The target was the DUF1697 domain-containing protein from Solimicrobium silvestre.

Target sequence: MKTWIALLRGINVGGRNKLPMKALAAELESLGLSDIKTYIQSGNVVFRGSDTRARNIATSIGAAIHAKFGFEPPVIVISDKDLADAITANPFPESTTEKEGRTLHFFFLDKAPSNIDHDRLESVRRPSERWQVKGTVLYLHTPEGFGDSKLAVQIERIFGVTATARNWRTVCALRDLSVE

Starting minibinder: MIEYSEDMTPEEKEKYDQAEAKQEEVLLYFAKHYKKLSKEQKKEVKKAQLELDDGEDIDEYLKMIEKFEKEDQ

Folding the sequences together gives this model.
């Protein structure tokens, strides 16, 4: 038994993909996962499950949601150790105290990037924005704001990956839930 | 911040139920009104969607809805 974190993308947004957190927890229970805790409504879930491949758990969660609710959100699953390692590897530690953790985002990737479109990256990056990839985590620092960052919205295209972003505040909350 | 678990206290459950009600209000508003929003309003929604996909406060959507209702009078 191992502690896992699932991150869903694109649920409960824009009048689409309604998924109450209680309903999400019920689906995870039906898959045999236990001690399920969610954080806010964006699909952050900490749970215990068997020590298997994270991608298999992600596939099972996505399929269960599709079967029950008629849409399949992207799902990223990481272990509690992966989350702890990602936090330790943060290349922008000074950003963790800015604007209540809203200028630093961890992009959890489905795979390590292999063919980065550097020309597009530089064409959309603000001079103040910094980024770094470490394995399957991309760190983005947006001191002028994340919500209107052209780089932020194009991460998947530029890096050739599927990504789910969470700000530092959410990353900390997930760490805290994972050690309970 | 709002958490769900099977062993919530009654107080925690009330906070969770309130958060889910707020989420449903936001979803219902946009299900009804998104197509008729102005270009500028749709841009504001897209900016907030990026921020809320990273777990930001649902109250910001509620404030945006109030603003849109005043603009649409």
């Amino acid at each position: 038994m191992k502690t896992w974190i699932a991150l869903l993308r694109g649920i409960n947004v824009g009048g689409r993909n309604k998924l109450p957190m209680k309903a999400l927890a019920a689906e995870l229970e039906s898959l045999g996962l236990s001690d399920i805790k969610t954080y806010i409504q964006s699909g952050n879930v900490v749970f215990r499950g068997s020590d298997t491949r994270a991608r298999n758990i992600a596939t099972s969660i996505g399929a269960a949601i599709h079967a029950k609710f008629g849409f399949e959100p992207p799902v990223i699953v990481i272990s509690d150790k992966d989350l702890a390692d990602a936090i330790t590897a943060n290349p922008f530690p000074e950003s963790t105290t800015e604007k209540e953790g809203r200028t630093l985002h961890f992009f959890f990737l489905d795979k390590a990037p292999s063919n980065i479109d550097h020309d597009r990256l530089e064409s959309v990056r603000r001079p103040s924005e910094r980024w770094q990839v470490k394995g399957t985590v991309l760190y983005l620092h947006t001191p002028e704001g994340f919500g209107d960052s052209k780089l932020a919205v194009q991460i998947e295209r530029i890096f050739g990956v599927t990504a789910t972003a969470r700000n530092w505040r959410t990353v900390c909350a997930l760490r805290d839930l994972s050690v309970e | 911040m709002i958490e769900y678990s099977e062993d919530m206290t009654p107080e925690e459950k009330e906070k969770y139920d309130q958060a889910e009600a707020k989420q449903e209000e936001v979803l219902l508003y946009f299900a009804k009104h998104y197509k008729k929003l102005s270009k500028e309003q749709k841009k504001e929604v897209k900016k907030a969607q990026l921020e809320l996909d990273d777990g930001e406060d649902i109250d910001e959507y509620l404030k945006m809805i109030e603003k849109f209702e005043k603009e649409d009078q």

All structures and effects described here came from computation, not from experiment.

The first variant was E51T, in the binder's second helix, where Glu51 lay against target Gly147 and hydrogen-bonded to its backbone. The mutation rendered the binder far less potent in the prediction. No reliable binding mode emerged, perhaps because threonine was too short to reach that backbone.

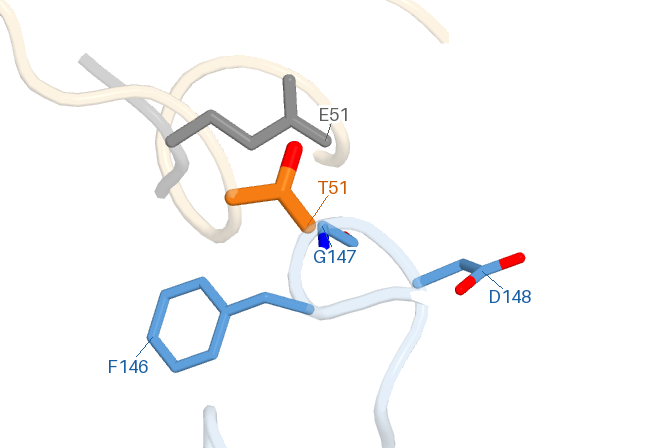
E51T laid onto the parent's pose, with the old side chain gray, the new one orange, and target Phe146, Gly147 and Asp148 blue. Each close-up shows one of several predicted models, with close polar atoms joined by dashes; the text counts only contacts that most of the models share.

Q41R changed binder Gln41, a second-helix residue without any consistent target contact. With it engineered in, the target was predicted to find a much looser partner. The complex became uncertain, for reasons the contacts did not reveal.

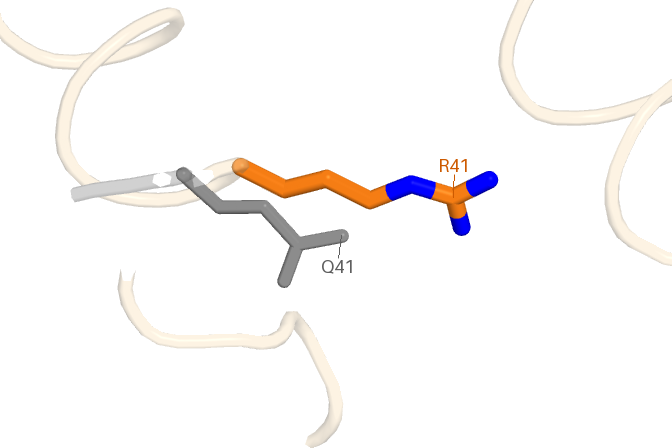
Q41R, with no target residue close enough to draw.

E24K reversed the charge of first-helix Glu24, which formed a salt bridge with target Lys18. The modelled binder engaged the target far less tightly than the parent sequence. It could not be placed with confidence, probably because attraction to Lys18 had become repulsion.

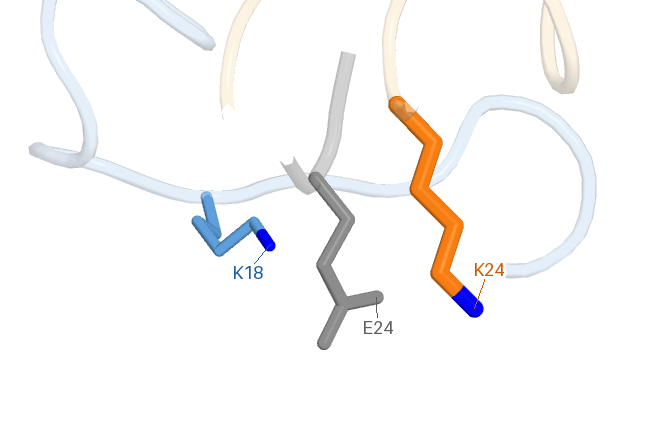
E24K beside target Lys18.

E51A trimmed the glutamate that bonded to target Gly147 down to a methyl group. Predicted binding was much worse, with no dependable pose. Like threonine, alanine presumably lacked the reach and polar tip for that hydrogen bond.

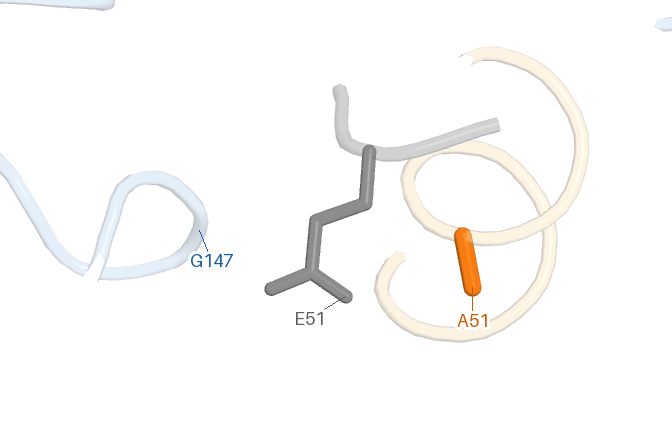
E51A beside target Gly147.

Y4F removed the hydroxyl from Tyr4, in the binder's N-terminal loop, which rested on target Lys22 and Ala25 and made main-chain hydrogen bonds with Thr38. It rendered the binder far less potent computationally. No clear pose remained, a result the contacts left unexplained, since phenylalanine kept both ring and backbone.

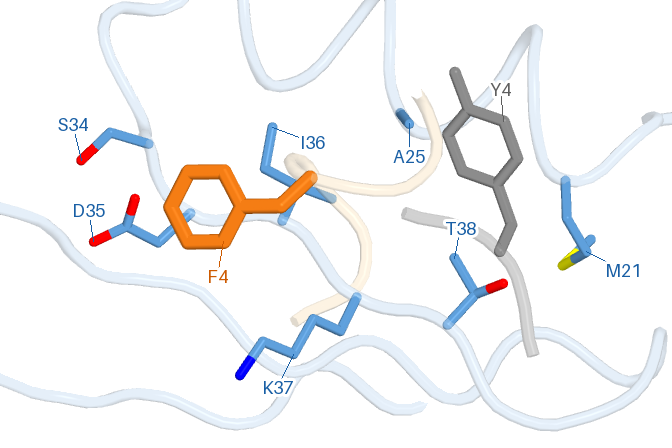
Y4F laid onto the parent's pose near target Met21, Ala25 and Thr38.

E56I replaced Glu56, a loop residue that packed and formed a salt bridge with target Arg102. The target was expected to find this variant a much looser partner. Its placement was unresolved, possibly because a greasy side chain could not hydrogen-bond to the arginine.

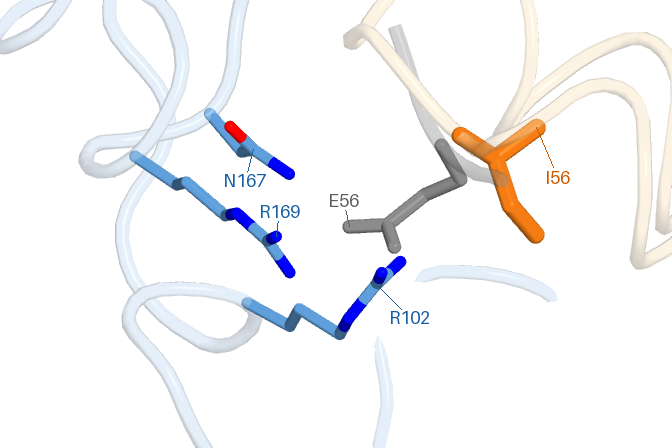
E56I near target Arg102, Asn167 and Arg169.

Q49I altered second-helix Gln49, which only grazed target Val13 and Gly14. The binder bearing it was predicted to engage far less tightly than the parent sequence. No convincing complex formed; a branched, nonpolar residue may have suited the exposed loop backbone poorly.

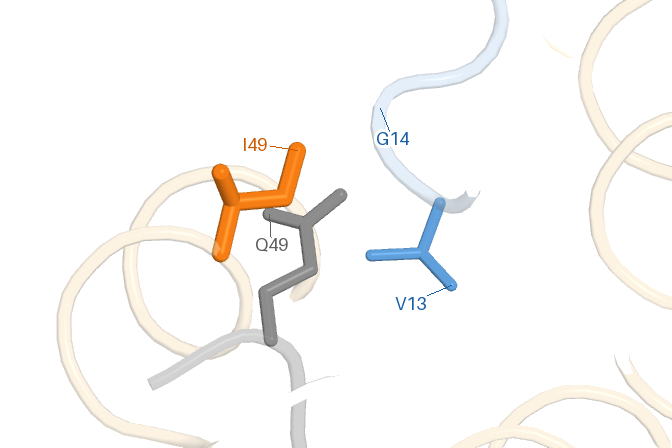
Q49I beside target Val13 and Gly14.

F30Y added a hydroxyl to first-helix Phe30, whose ring sat on target Gly14. With it in place, computed binding was much worse. The pose was indeterminate, though one possibility was that the hydroxyl had no room or no partner there.

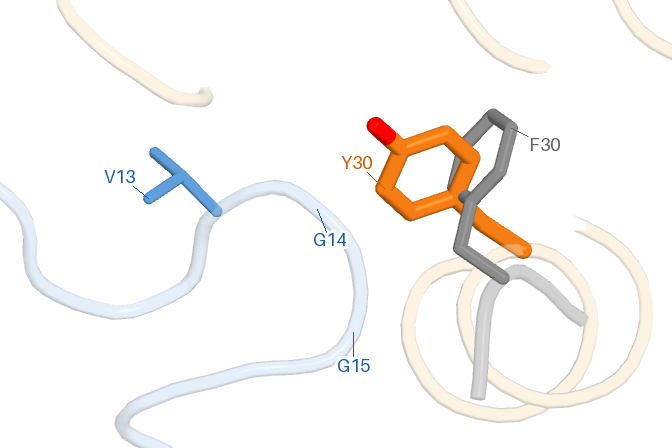
F30Y laid onto the parent's pose by target Val13, Gly14 and Gly15.

Q49E put a negative charge on the side chain that brushed target Val13 and Gly14. It rendered the binder more potent in the prediction and became the parent sequence. Glu49 hydrogen-bonded to the Gly14 backbone, plausibly because a carboxylate readily accepts a bond from a backbone NH.

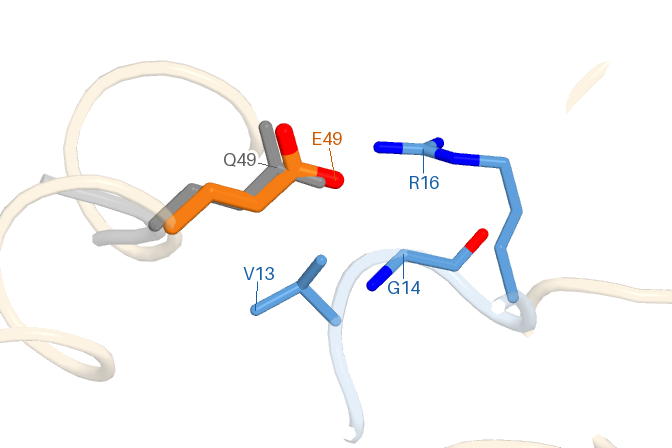
Q49E near target Val13, Gly14 and Arg16.

K47E reversed the charge of second-helix Lys47, which leaned on target Gly147. The target was predicted to find this a much looser partner. No trustworthy pose resulted, and repulsion from nearby target Asp148 was a likely cause.

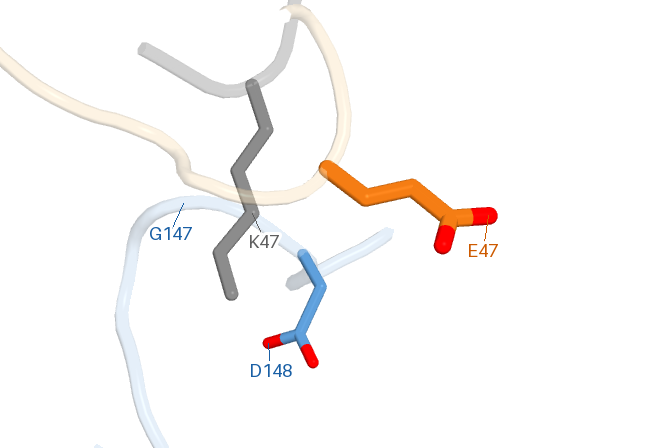
K47E laid onto the parent's pose beside target Gly147 and Asp148.

L27R replaced first-helix Leu27, which nestled against target Asn12, Val13, Gly15 and Lys18. The modelled binder engaged far less tightly than the parent sequence. Arg27 retained only Gly15 and Lys18, bringing like charges together, while binder Glu20 and Glu49 lost their hydrogen bonds to the target backbone. Repulsion and poorer packing probably both contributed.

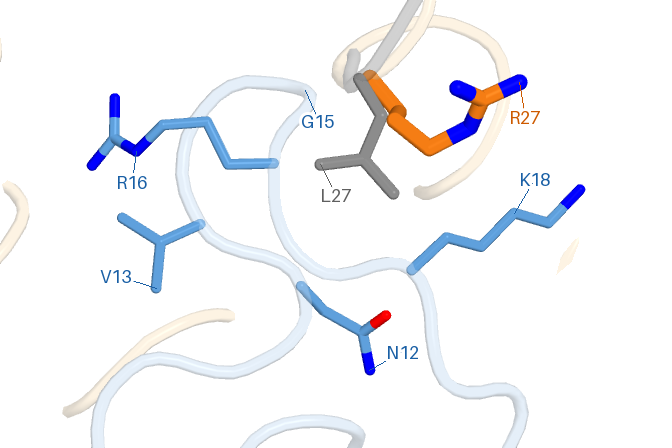
L27R among target Asn12, Val13, Gly15, Arg16 and Lys18.

E3M changed Glu3 in the N-terminal loop, which sat near the like-charged target Glu180. Predicted binding was much better, and the mutation was carried forward. Met3 packed against target Lys37 and Leu177, binder Met1 gained Ala173 and Leu177, and binder Ile2 settled onto target Ile40. Trading repulsion for hydrophobic contact apparently seated the whole segment more snugly.

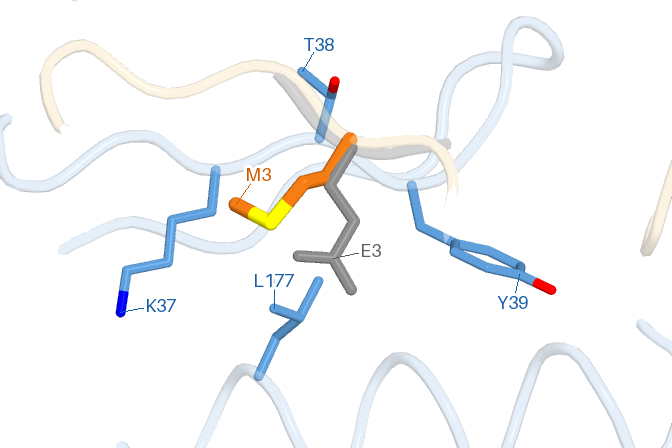
E3M by target Lys37, Thr38, Tyr39 and Leu177.

Y4E exchanged the binder ring lying on target Lys22 and Ala25 for an acid. It rendered the binder far less potent in the calculation. No well-defined complex remained. Lost packing may have mattered, but together with Y4F the result suggested that the site wanted the whole tyrosine.

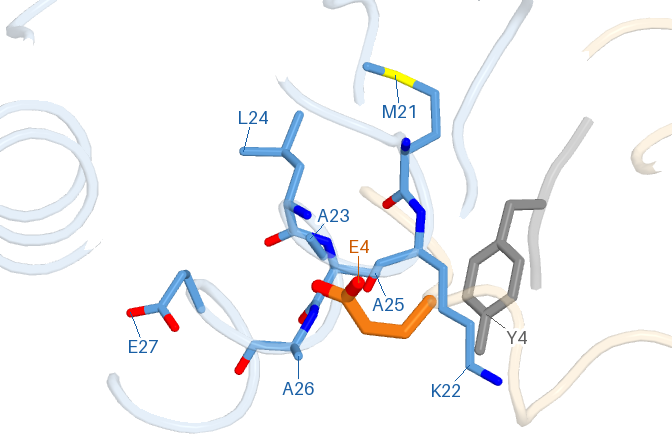
Y4E laid onto the parent's pose near target Met21, Lys22 and Ala25.

D53E lengthened second-helix Asp53, whose backbone at this stage hydrogen-bonded to target Ser42. The target was expected to find it a looser partner. Glu53 packed against target Arg166 and Asn167 and bonded to their backbone, and binder Asp54 picked up target Ile40. These extra contacts did not account for the decline, though the longer side chain may have fitted awkwardly.

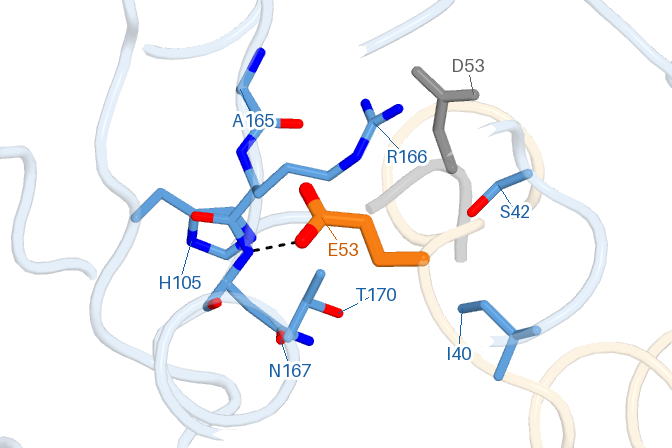
D53E near target Ser42, Arg166 and Asn167.

D54A shortened the neighboring Asp54, which touched target Arg166 and Asn167 and hydrogen-bonded with Asn167 and Thr170. The binder bearing it was predicted to engage more tightly and became the parent sequence. Ala54 packed on target Phe146 and Arg166 and bonded to Asn167 through its own backbone. Binder Glu51, Leu52 and Asp53 gained contacts with target Phe146, Ser42 and Arg9 respectively, although binder Tyr16 stopped packing on Lys22. A small, neutral residue probably let the helix end sit closer.

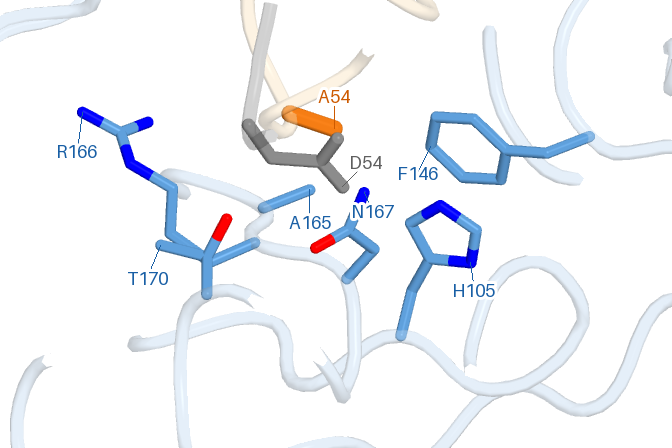
D54A among target Phe146, Arg166, Asn167 and Thr170.

E56Q neutralized the glutamate paired with target Arg102. Computed binding stayed about the same, and Glu56 was retained. Gln56 still hydrogen-bonded to Arg102, which, taken with E56I, suggested that polarity mattered more than charge.

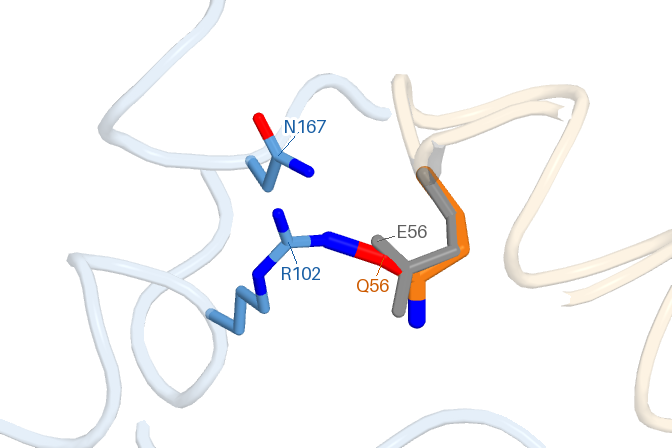
E56Q near target Arg102 and Asn167.

E49Q restored the original glutamine where Glu49 by now only packed on target Val13. It left the binder neither clearly more nor less potent in the prediction, so Glu49 stayed. Gln49 touched Val13 too; binder Ala54 gained a bond to target Thr170, while binder Gln23 and Asp53 lost theirs to target Asn12 and Gly10. With the Gly14 bond already absent, glutamate's earlier advantage seemed to depend on context.

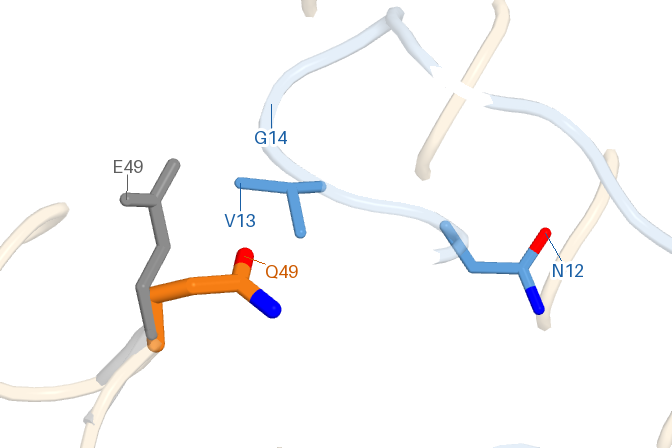
E49Q beside target Asn12, Val13 and Gly14.

K47S shortened the lysine that now rested on target Gly147 and Asp148. The target was predicted to find an essentially unchanged partner, and Lys47 was kept. Ser47 touched Gly147 and hydrogen-bonded to the backbone of both residues, so a positive charge appeared dispensable.

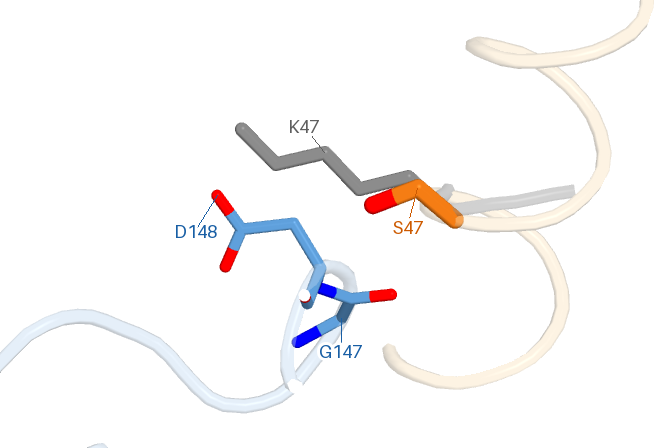
K47S beside target Gly147 and Asp148.

The best design combined Q49E+E3M+D54A and was predicted to bind far better than the starting one, with a confidently modelled interface.

Final sequence: MIMYSEDMTPEEKEKYDQAEAKQEEVLLYFAKHYKKLSKEQKKEVKKAELELDAGEDIDEYLKMIEKFEKEDQ

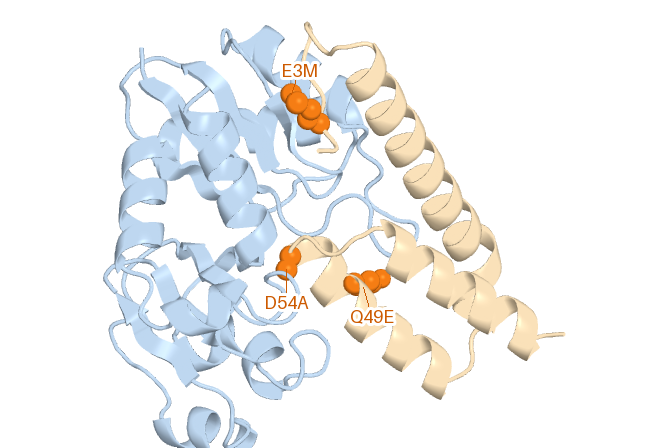
The final complex, with the target pale blue, the binder pale orange and the mutated side chains as orange spheres.

Overall, the predictions favored a hydrophobic binder N-terminus, with Met1 and Met3 against the target surface around Lys37, Tyr39 and Leu177, and Ile2 and Tyr4 pairing backbones with target Ile40 and Thr38. In the first helix they favored an acid at position 24 facing target Lys18, and nonpolar Leu27 and Phe30 on the target's glycine-rich loop. Further along, they preferred glutamate at 51 for the target Gly147 backbone, aspartate over glutamate at 53, and a small alanine at 54. Polar residues were favored at 47 (lysine or serine), 49 (glutamate or glutamine) and 56 (glutamate or glutamine, facing target Arg102).

The models argued against positive charges near target Lys18, acids near target Asp148 or Glu180, isoleucine at binder positions 49 and 56, and short side chains at 51. They also disfavored even the conservative Y4F and F30Y and, for no evident reason, arginine at binder position 41.